Changing a minibinder against ATP synthase subunit delta

The target was ATP synthase subunit delta from Campylobacter.

Target sequence: MREIVAKKYVKALILALDADEFNRVSDEISKLAAAFGLDKFNYIIDSPIIDAKSKVEFLLTLVNDNKNEKLANFLMLLSHRGRLHLIPEIAREFEYQKALRDGKFKGLISGNIELSETQKSELEQKFSNKFDVNIEFQTVKNEFNGIKIEIDDLGVEVSFSIDRLKAQMSEYILKVI

Starting binder: GRAERILEAFFRFILNNPEAIEIKPPPPFRFTRKERRELIAILFPLFRDELREFVAEVLAARS

Here is the predicted structure of the unmutated complex.
């Protein structure tokens, strides 16, 4: 239900934005969403004793363009409706709408091995062709023993686990030997 | 050597059984058998040395 409500707010906001405004509002909403990772921040936003205007003024201190009237009006609408807690969902939906507008999706390749630029480009091309969009991968080295490829906006995850392959290989060796 | 021959045979086996790649789909984003094979061909070689060492360890433990 939070995602459905967030989609309605995003649809309404986008109708009021031109291309440049879209980009600016998208960036600012993403910055605001990042702050919701802090318990202290959520305590303020969820407080029933802080008025709607004060909450919006607080949020606007976190953005570079605090004179963006359309952003401020949107935040005021959310605050009066007690919906500021939806900002993370709104940010995710806004990024999805940006990806649709541009035909550009971001993905993540993670694991305990490094890819060459050629290997990364080959995967970008493969996934871009399958989904008929432009996919750009970021790489992150972590402790996962294998490679994981994620495109969150498309709900896709490919997992290539070395531990699973070792188990399958052990079974295979028993059959061959 | 023996470990390398077993690794190459396993690679060909997994290419013919491409369901080994784990994909977490929402339903409309399914990967075909051909697409899974193509991903295995890209990804499996990245781990060739680690898998070769594993085969060698298994063979040594059986001796």
């Amino acid at each position: 239900m939070r995602e459905i409500v967030a989609k309605k707010y995003v649809k309404a906001l986008i109708l009021a934005l031109d291309a440049d405004e879209f980009n600016r509002v998208s960036d600012e909403i993403s910055k605001l969403a990042a702050a919701f990772g802090l318990d202290k921040f959520n305590y303020i936003i969820d407080s029933p004793i802080i008025d709607a205007k004060s909450k919006v003024e607080f949020l606007l201190t976190l953005v570079n363009d605090n004179k963006n009237e359309k952003l401020a009006n949107f935040l005021m609408l959310l605050s009066h409706r007690g919906r500021l807690h939806l900002i993370p969902e709104i940010a995710r939906e806004f990024e999805y709408q940006k990806a649709l507008r541009d035909g550009k999706f971001k993905g993540l390749i993670s694991g305990n091995i490094e890819l060459s630029e050629t290997q990364k480009s080959e995967l970008e091309q493969k996934f871009s062709n399958k989904f008929d969009v432009n996919i750009e991968f970021q790489t992150v080295k972590n402790e996962f023993n294998g490679i994981k490829i994620e495109i969150d906006d498309l709900g896709v995850e490919v997992s290539f686990s070395i531990d699973r392959l070792k188990a399958q290989m052990s079974e295979y060796i028993l059959k061959v030997i | 050597g023996r470990a390398e021959r077993i690794l190459e045979a396993f690679f060909r086996f997994i290419l013919n059984n491409p369901e080994a790649i784990e994909i977490k789909p929402p339903p409309p984003f399914r990967f075909t058998r051909k697409e899974r094979r193509e991903l295995i061909a890209i990804l499996f070689p990245l781990f060739r040395d680690e898998l070769r060492e594993f085969v060698a360890e298994v063979l040594a433990a059986r001796s």

All structures and binding outcomes here were computed, and none was tested experimentally.

1. The first candidate combined F10M, F29Y and L39W. The binder's Phe10 lay against target Leu165, Gln168, Met169 and Tyr172, while its Phe29 and Leu39 met target Phe131 and Phe127, respectively. The predicted consequence was weaker binding, so the starting design remained the current lead. Tyr29 made no steady contact, and the binder's strand lost backbone hydrogen bonds to target Ser159 and Glu157, which may have outweighed Trp39's wider reach.

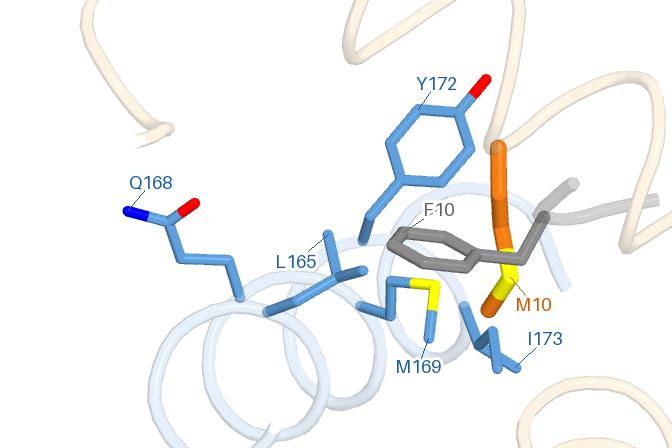
F10M beside target Met169 and Tyr172, with the old side chain gray, the new one orange and target residues blue. The close-ups each come from a single predicted structure, whose polar contacts are dashed; the discussion ignores those that don't recur across predictions.

2. Next came I21K, E38K, L39Y and R62E, at positions that contacted target Phe160, Lys126, Phe127 and Ile177, respectively. Together they greatly weakened predicted binding. No reliable pose emerged, though replacing a salt bridge to Lys126 with two positive charges plausibly contributed.

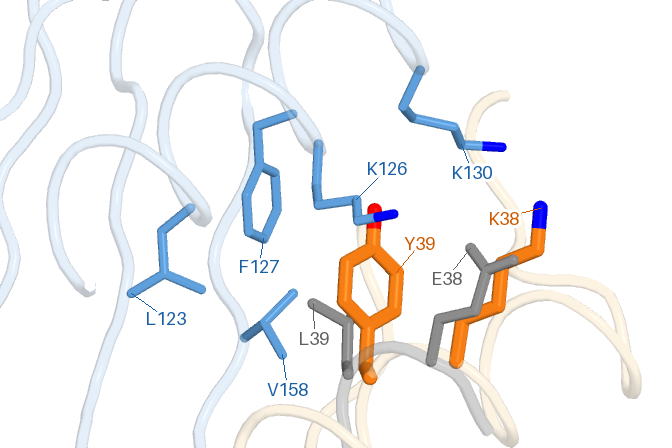
L39Y and E38K near target Lys126, Phe127 and Lys130.

3. L46W and L51F enlarged two leucines in the binder's second helix that touched target Leu115 and Met169, respectively. The estimate was stronger binding, and both changes entered the current lead. Trp46 additionally reached target Gln119, Leu123 and Ile147, while Phe51 added target Ile162, Leu165 and Lys166. The rings probably covered this largely hydrophobic surface more fully.

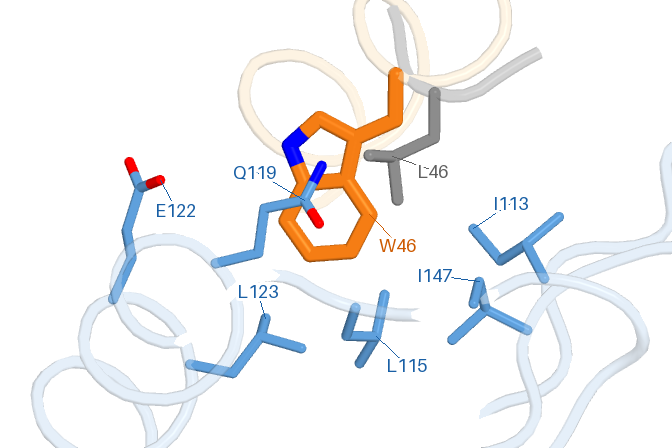
L46W among target Leu115, Gln119, Leu123 and Ile147.

4. L59A shortened a second-helix residue that only grazed target Ile173 and Ile177. Introducing it lowered predicted binding. Ala59 had no steady partner, and binder Val55 lost target Ile173, suggesting that the leucine had supported nearby packing.

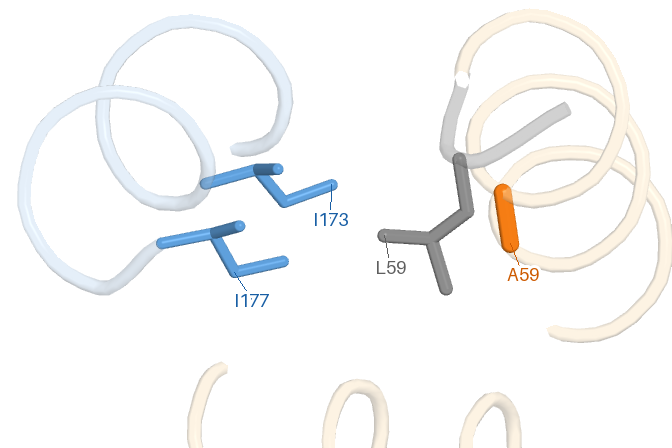
L59A near target Ile173 and Ile177.

5. This candidate carried A20H, E22N, L43Y and F47V. Binder Ala20 brushed target Arg164, with which binder Glu22 formed a salt bridge. Binder Leu43 and Phe47 both met target Phe160, and Phe47 also touched target Ile113, Gly146, Ile147 and Ile162. The computed result was far worse binding. No dependable pose was found, perhaps because a charge pair and a large hydrophobic contact went at once.

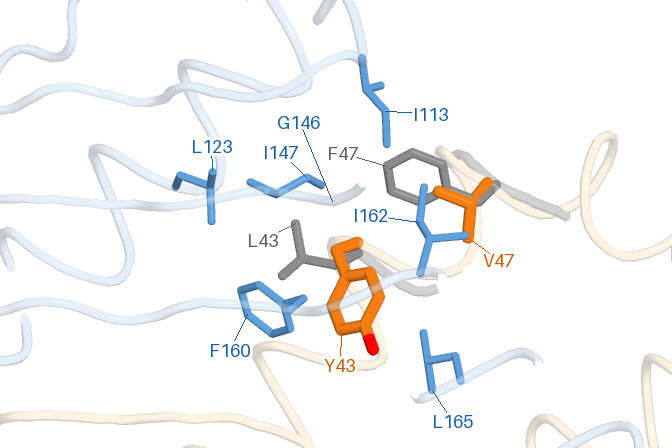
F47V and L43Y near target Leu123, Ile147 and Phe160.

6. F10D and F47L replaced the binder rings facing target Met169 and Tyr172 and the patch around target Phe160, respectively. The pair sharply weakened predicted binding. The pose was uncertain, but putting a charged aspartate against hydrophobic side chains was a likely cost.

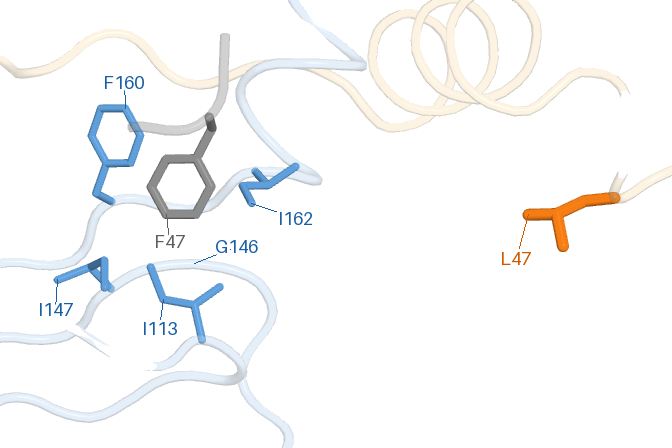
F47L laid onto the earlier pose, near target Ile113, Ile147 and Phe160.

7. P26Q replaced a binder loop proline resting on target Gly155. The expected effect was weaker binding. Gln26 found no lasting contact, and losing proline's rigidity may have loosened the loop.

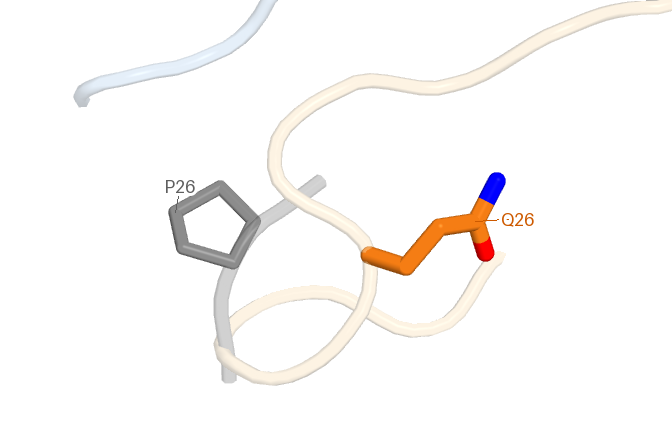
P26Q, with the old binder laid onto the new pose.

8. I23V, K24R and F54H came together. In the binder's strand, Ile23 touched target Val158 and Lys24 paired backbones with target Glu157; in its second helix, Phe54 lay on target Lys166 and Met169. Introducing the trio raised predicted binding, making it the current lead. The strand kept its pairing, while His54 retained the packing and added hydrogen bonds to target Ser170 and the Lys166 backbone. A polar ring seemed to suit this site, though its effect was not isolated.

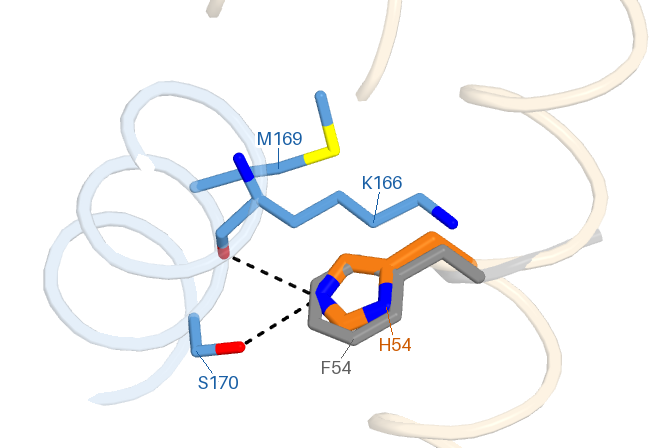
F54H beside target Lys166, Met169 and Ser170.

9. I6L, I21L, I42E and R62I followed. Binder Ile6, Ile21 and Arg62 touched target Ile173, Phe160 and Ile177, respectively, and binder Ile42 sat against target Glu122 and Lys126. The modeled consequence was improved binding, and all four joined the current lead. Glu42 took over the Lys126 salt bridge from binder Glu38, despite the like charge of Glu122. Leu21 added target Val158 and Ile62 added target Leu174, gains that may have offset Leu6's looser contact.

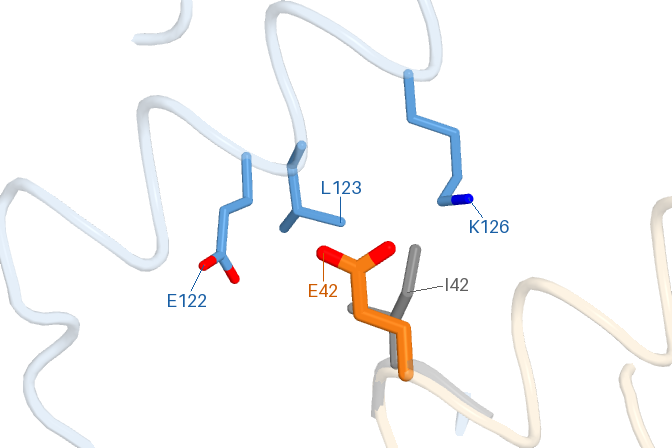
I42E near target Glu122, Leu123 and Lys126.

10. This candidate made F13W, F29N and E50L. Binder Phe13 lay on target Tyr172, Phe29 by then had no steady partner, and Glu50 skimmed target Lys166. The changes weakened predicted binding considerably. Leu50 met target Ile113, the pose shifted, and binder Glu22 lost its backbone hydrogen bond to target Ser159. The new hydrophobic contact may have favored a poorer alignment.

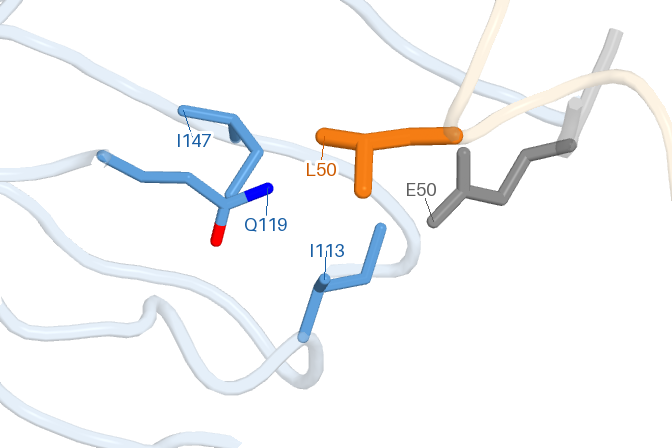
E50L near target Ile113, Gln119 and Ile147, with the old binder laid onto the new pose.

11. E19D and F47M altered a loop residue grazing target Arg164 and the ring among target Ile113, Ile147, Phe160 and Ile162. The estimate was much weaker binding. Yet Met47 kept those partners and Asp19 gained a backbone hydrogen bond to Arg164, so the contacts did not explain the drop.

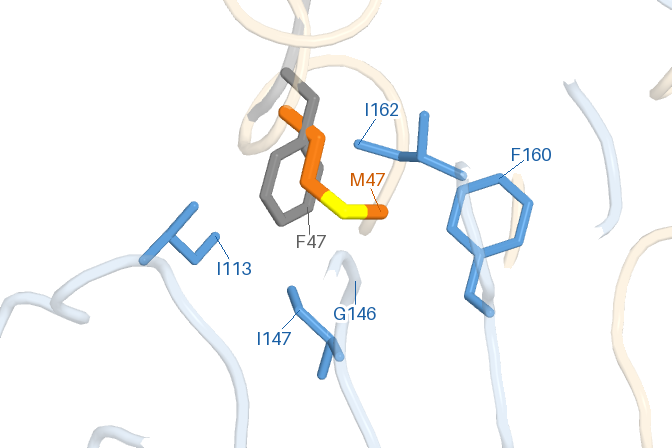
F47M among target Ile113, Ile147, Phe160 and Ile162.

12. P25A replaced a loop proline that lightly touched target Gly155. Introducing it raised predicted binding, and it was kept in the current lead. Ala25 itself made little contact, but binder Phe29 gained target Val156 and binder Phe47 regained target Gly146. A more flexible loop may have let the binder settle better.

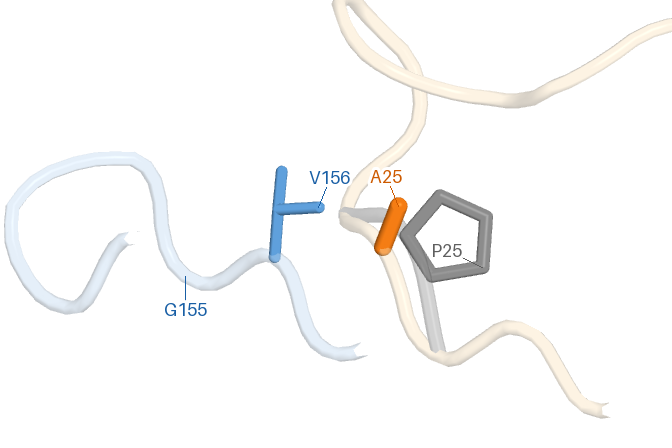
P25A beside target Gly155 and Val156.

13. L7P and F13D changed the binder's first helix, where Leu7 brushed target Met169 and Phe13 rested on target Tyr172. The predicted result was worse binding. Asp13 hydrogen-bonded to Tyr172, but the second helix lost contacts with target Phe160, Ser170 and Ile177. Proline may have disturbed the first helix, or the aromatic ring may have been missed.

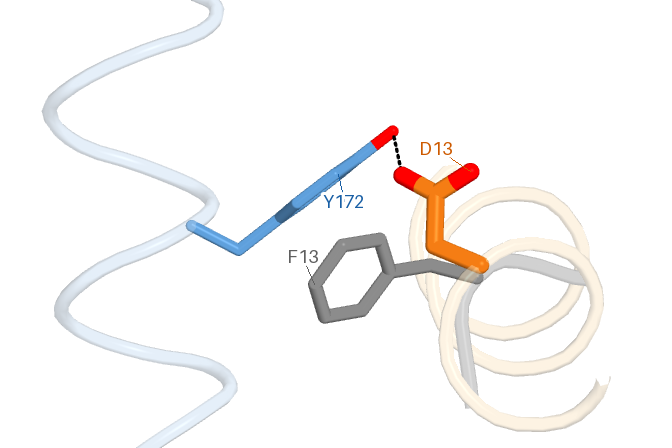
F13D beside target Tyr172.

14. Next were R24Q, F47L and E50D. Binder Arg24 paired backbones with target Glu157, Phe47 occupied the patch around target Phe160, and Glu50 formed a salt bridge with target Lys166. The changes had little effect on predicted binding and were not kept. Gln24 preserved the pairing and Leu47 the packing, while Asp50 lost the bridge. Leucine's apparent tolerance here pointed toward F10D as the main problem in candidate 6.

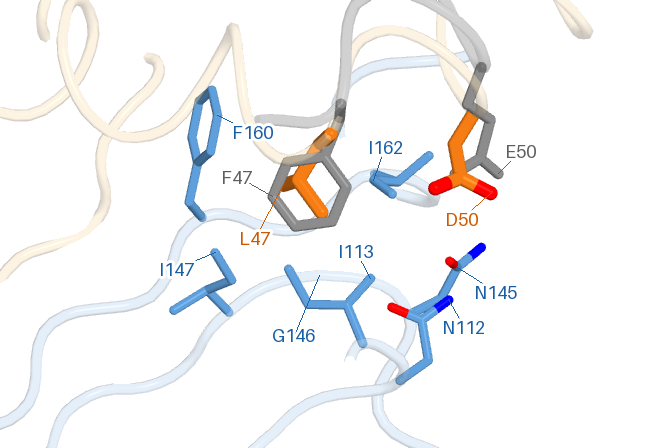
F47L and E50D near target Ile147, Phe160 and Ile162.

15. This candidate combined G1S, F13Y, P26S and F29N. Binder Gly1 had no steady contact, Phe13 met target Tyr172, Pro26 met target Gly155, and Phe29 touched target Phe131, Leu154 and Val156. Expected binding was about the same, and the current lead stayed. Tyr13 kept its partner, while Ser26 and Asn29 hydrogen-bonded to the backbones of Gly155 and Leu154, possibly compensating for reduced packing.

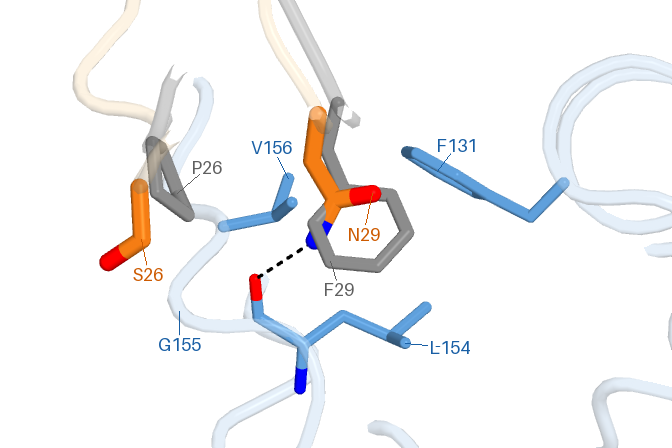
F29N and P26S near target Phe131, Leu154 and Gly155.

16. F13L, R24L and I62R altered residues contacting target Tyr172, Glu157 and Ile177, respectively. Introducing them lowered predicted binding. Leu13 and Arg62 kept their partners, but Leu24 exchanged its backbone hydrogen bond for contact with target Phe160, and binder Glu22 lost its salt bridge to target Arg164. Disturbed strand pairing was a likely cause.

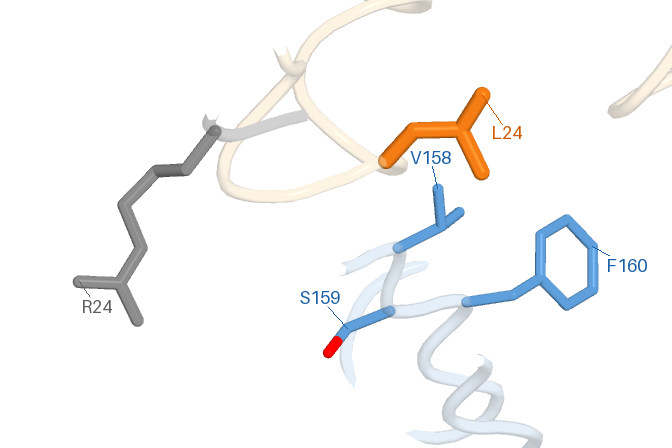
R24L near target Val158, Ser159 and Phe160, with the old binder laid onto the new pose.

17. A25T, E42N, F51M and H54Q came together. Binder Ala25 grazed target Val156, Glu42 paired with target Lys126, and Phe51 and His54 lay along the target helix from Ile162 to Ser170. The computed consequence was weaker binding. Asn42 lost the salt bridge, Met51 lost Ile162, and Gln54 kept the hydrogen bond to Ser170 but not the one to the target's Lys166 backbone. Any of these losses could have contributed.

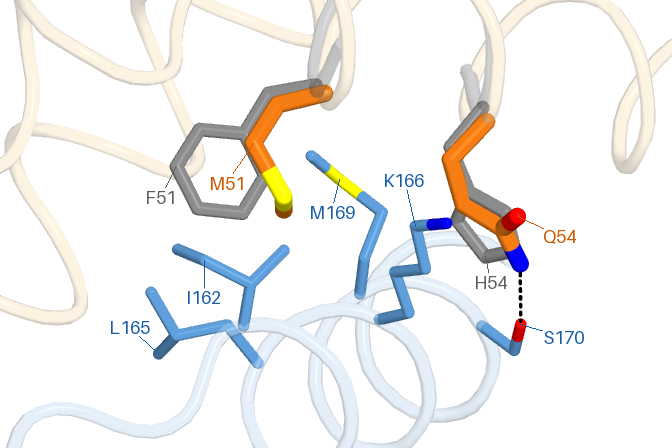
F51M and H54Q beside target Ile162, Lys166, Met169 and Ser170.

The best design was candidate 12, predicted to bind far better than the start, with a confidently modeled interface. It carried I6L, I21L, I23V, K24R, P25A, I42E, L46W, L51F, F54H and R62I.

Final binder: GRAERLLEAFFRFILNNPEALEVRAPPPFRFTRKERRELIAELFPWFRDEFREHVAEVLAAIS

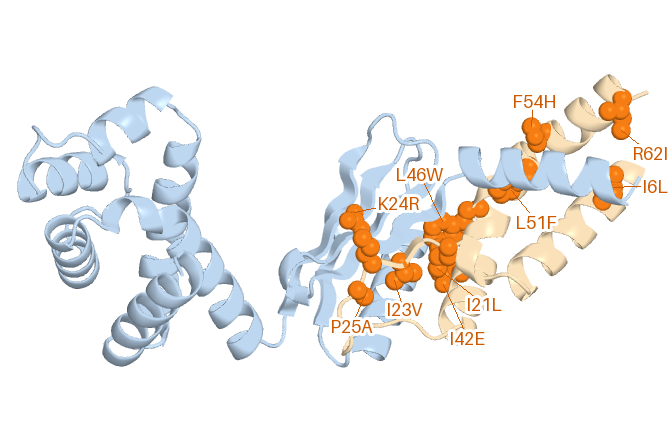
The final complex, with the target pale blue, the binder pale orange and changed side chains as orange spheres.

Overall, the predictions favored broad hydrophobic coverage from the binder's second helix: Trp46 against target Leu115, Leu123 and Ile147, Phe47 around target Phe160, and Phe51 along target Ile162 to Met169. Leucine appeared tolerable at position 47, whereas candidates with valine or methionine fared poorly. In the first helix, aromatic rings at 10 and 13 suited target Tyr172.

They also favored a binder strand at 22 to 24 paired with target Ser159 and Glu157, followed by alanine at 25. Binder glutamates at 22, 35, 42 and 50 matched target Arg164, Lys130, Lys126 and Lys166, and histidine at 54 offered both packing and hydrogen bonds near target Ser170.

The predictions argued against alanine at binder position 59 and glutamine at 26. Less certainly, since these changes came in groups, they disfavored aspartate at 10, lysine at 38, leucine at 24 or 50, large rings at 39, proline in the first helix, and changes that broke the strand pairing.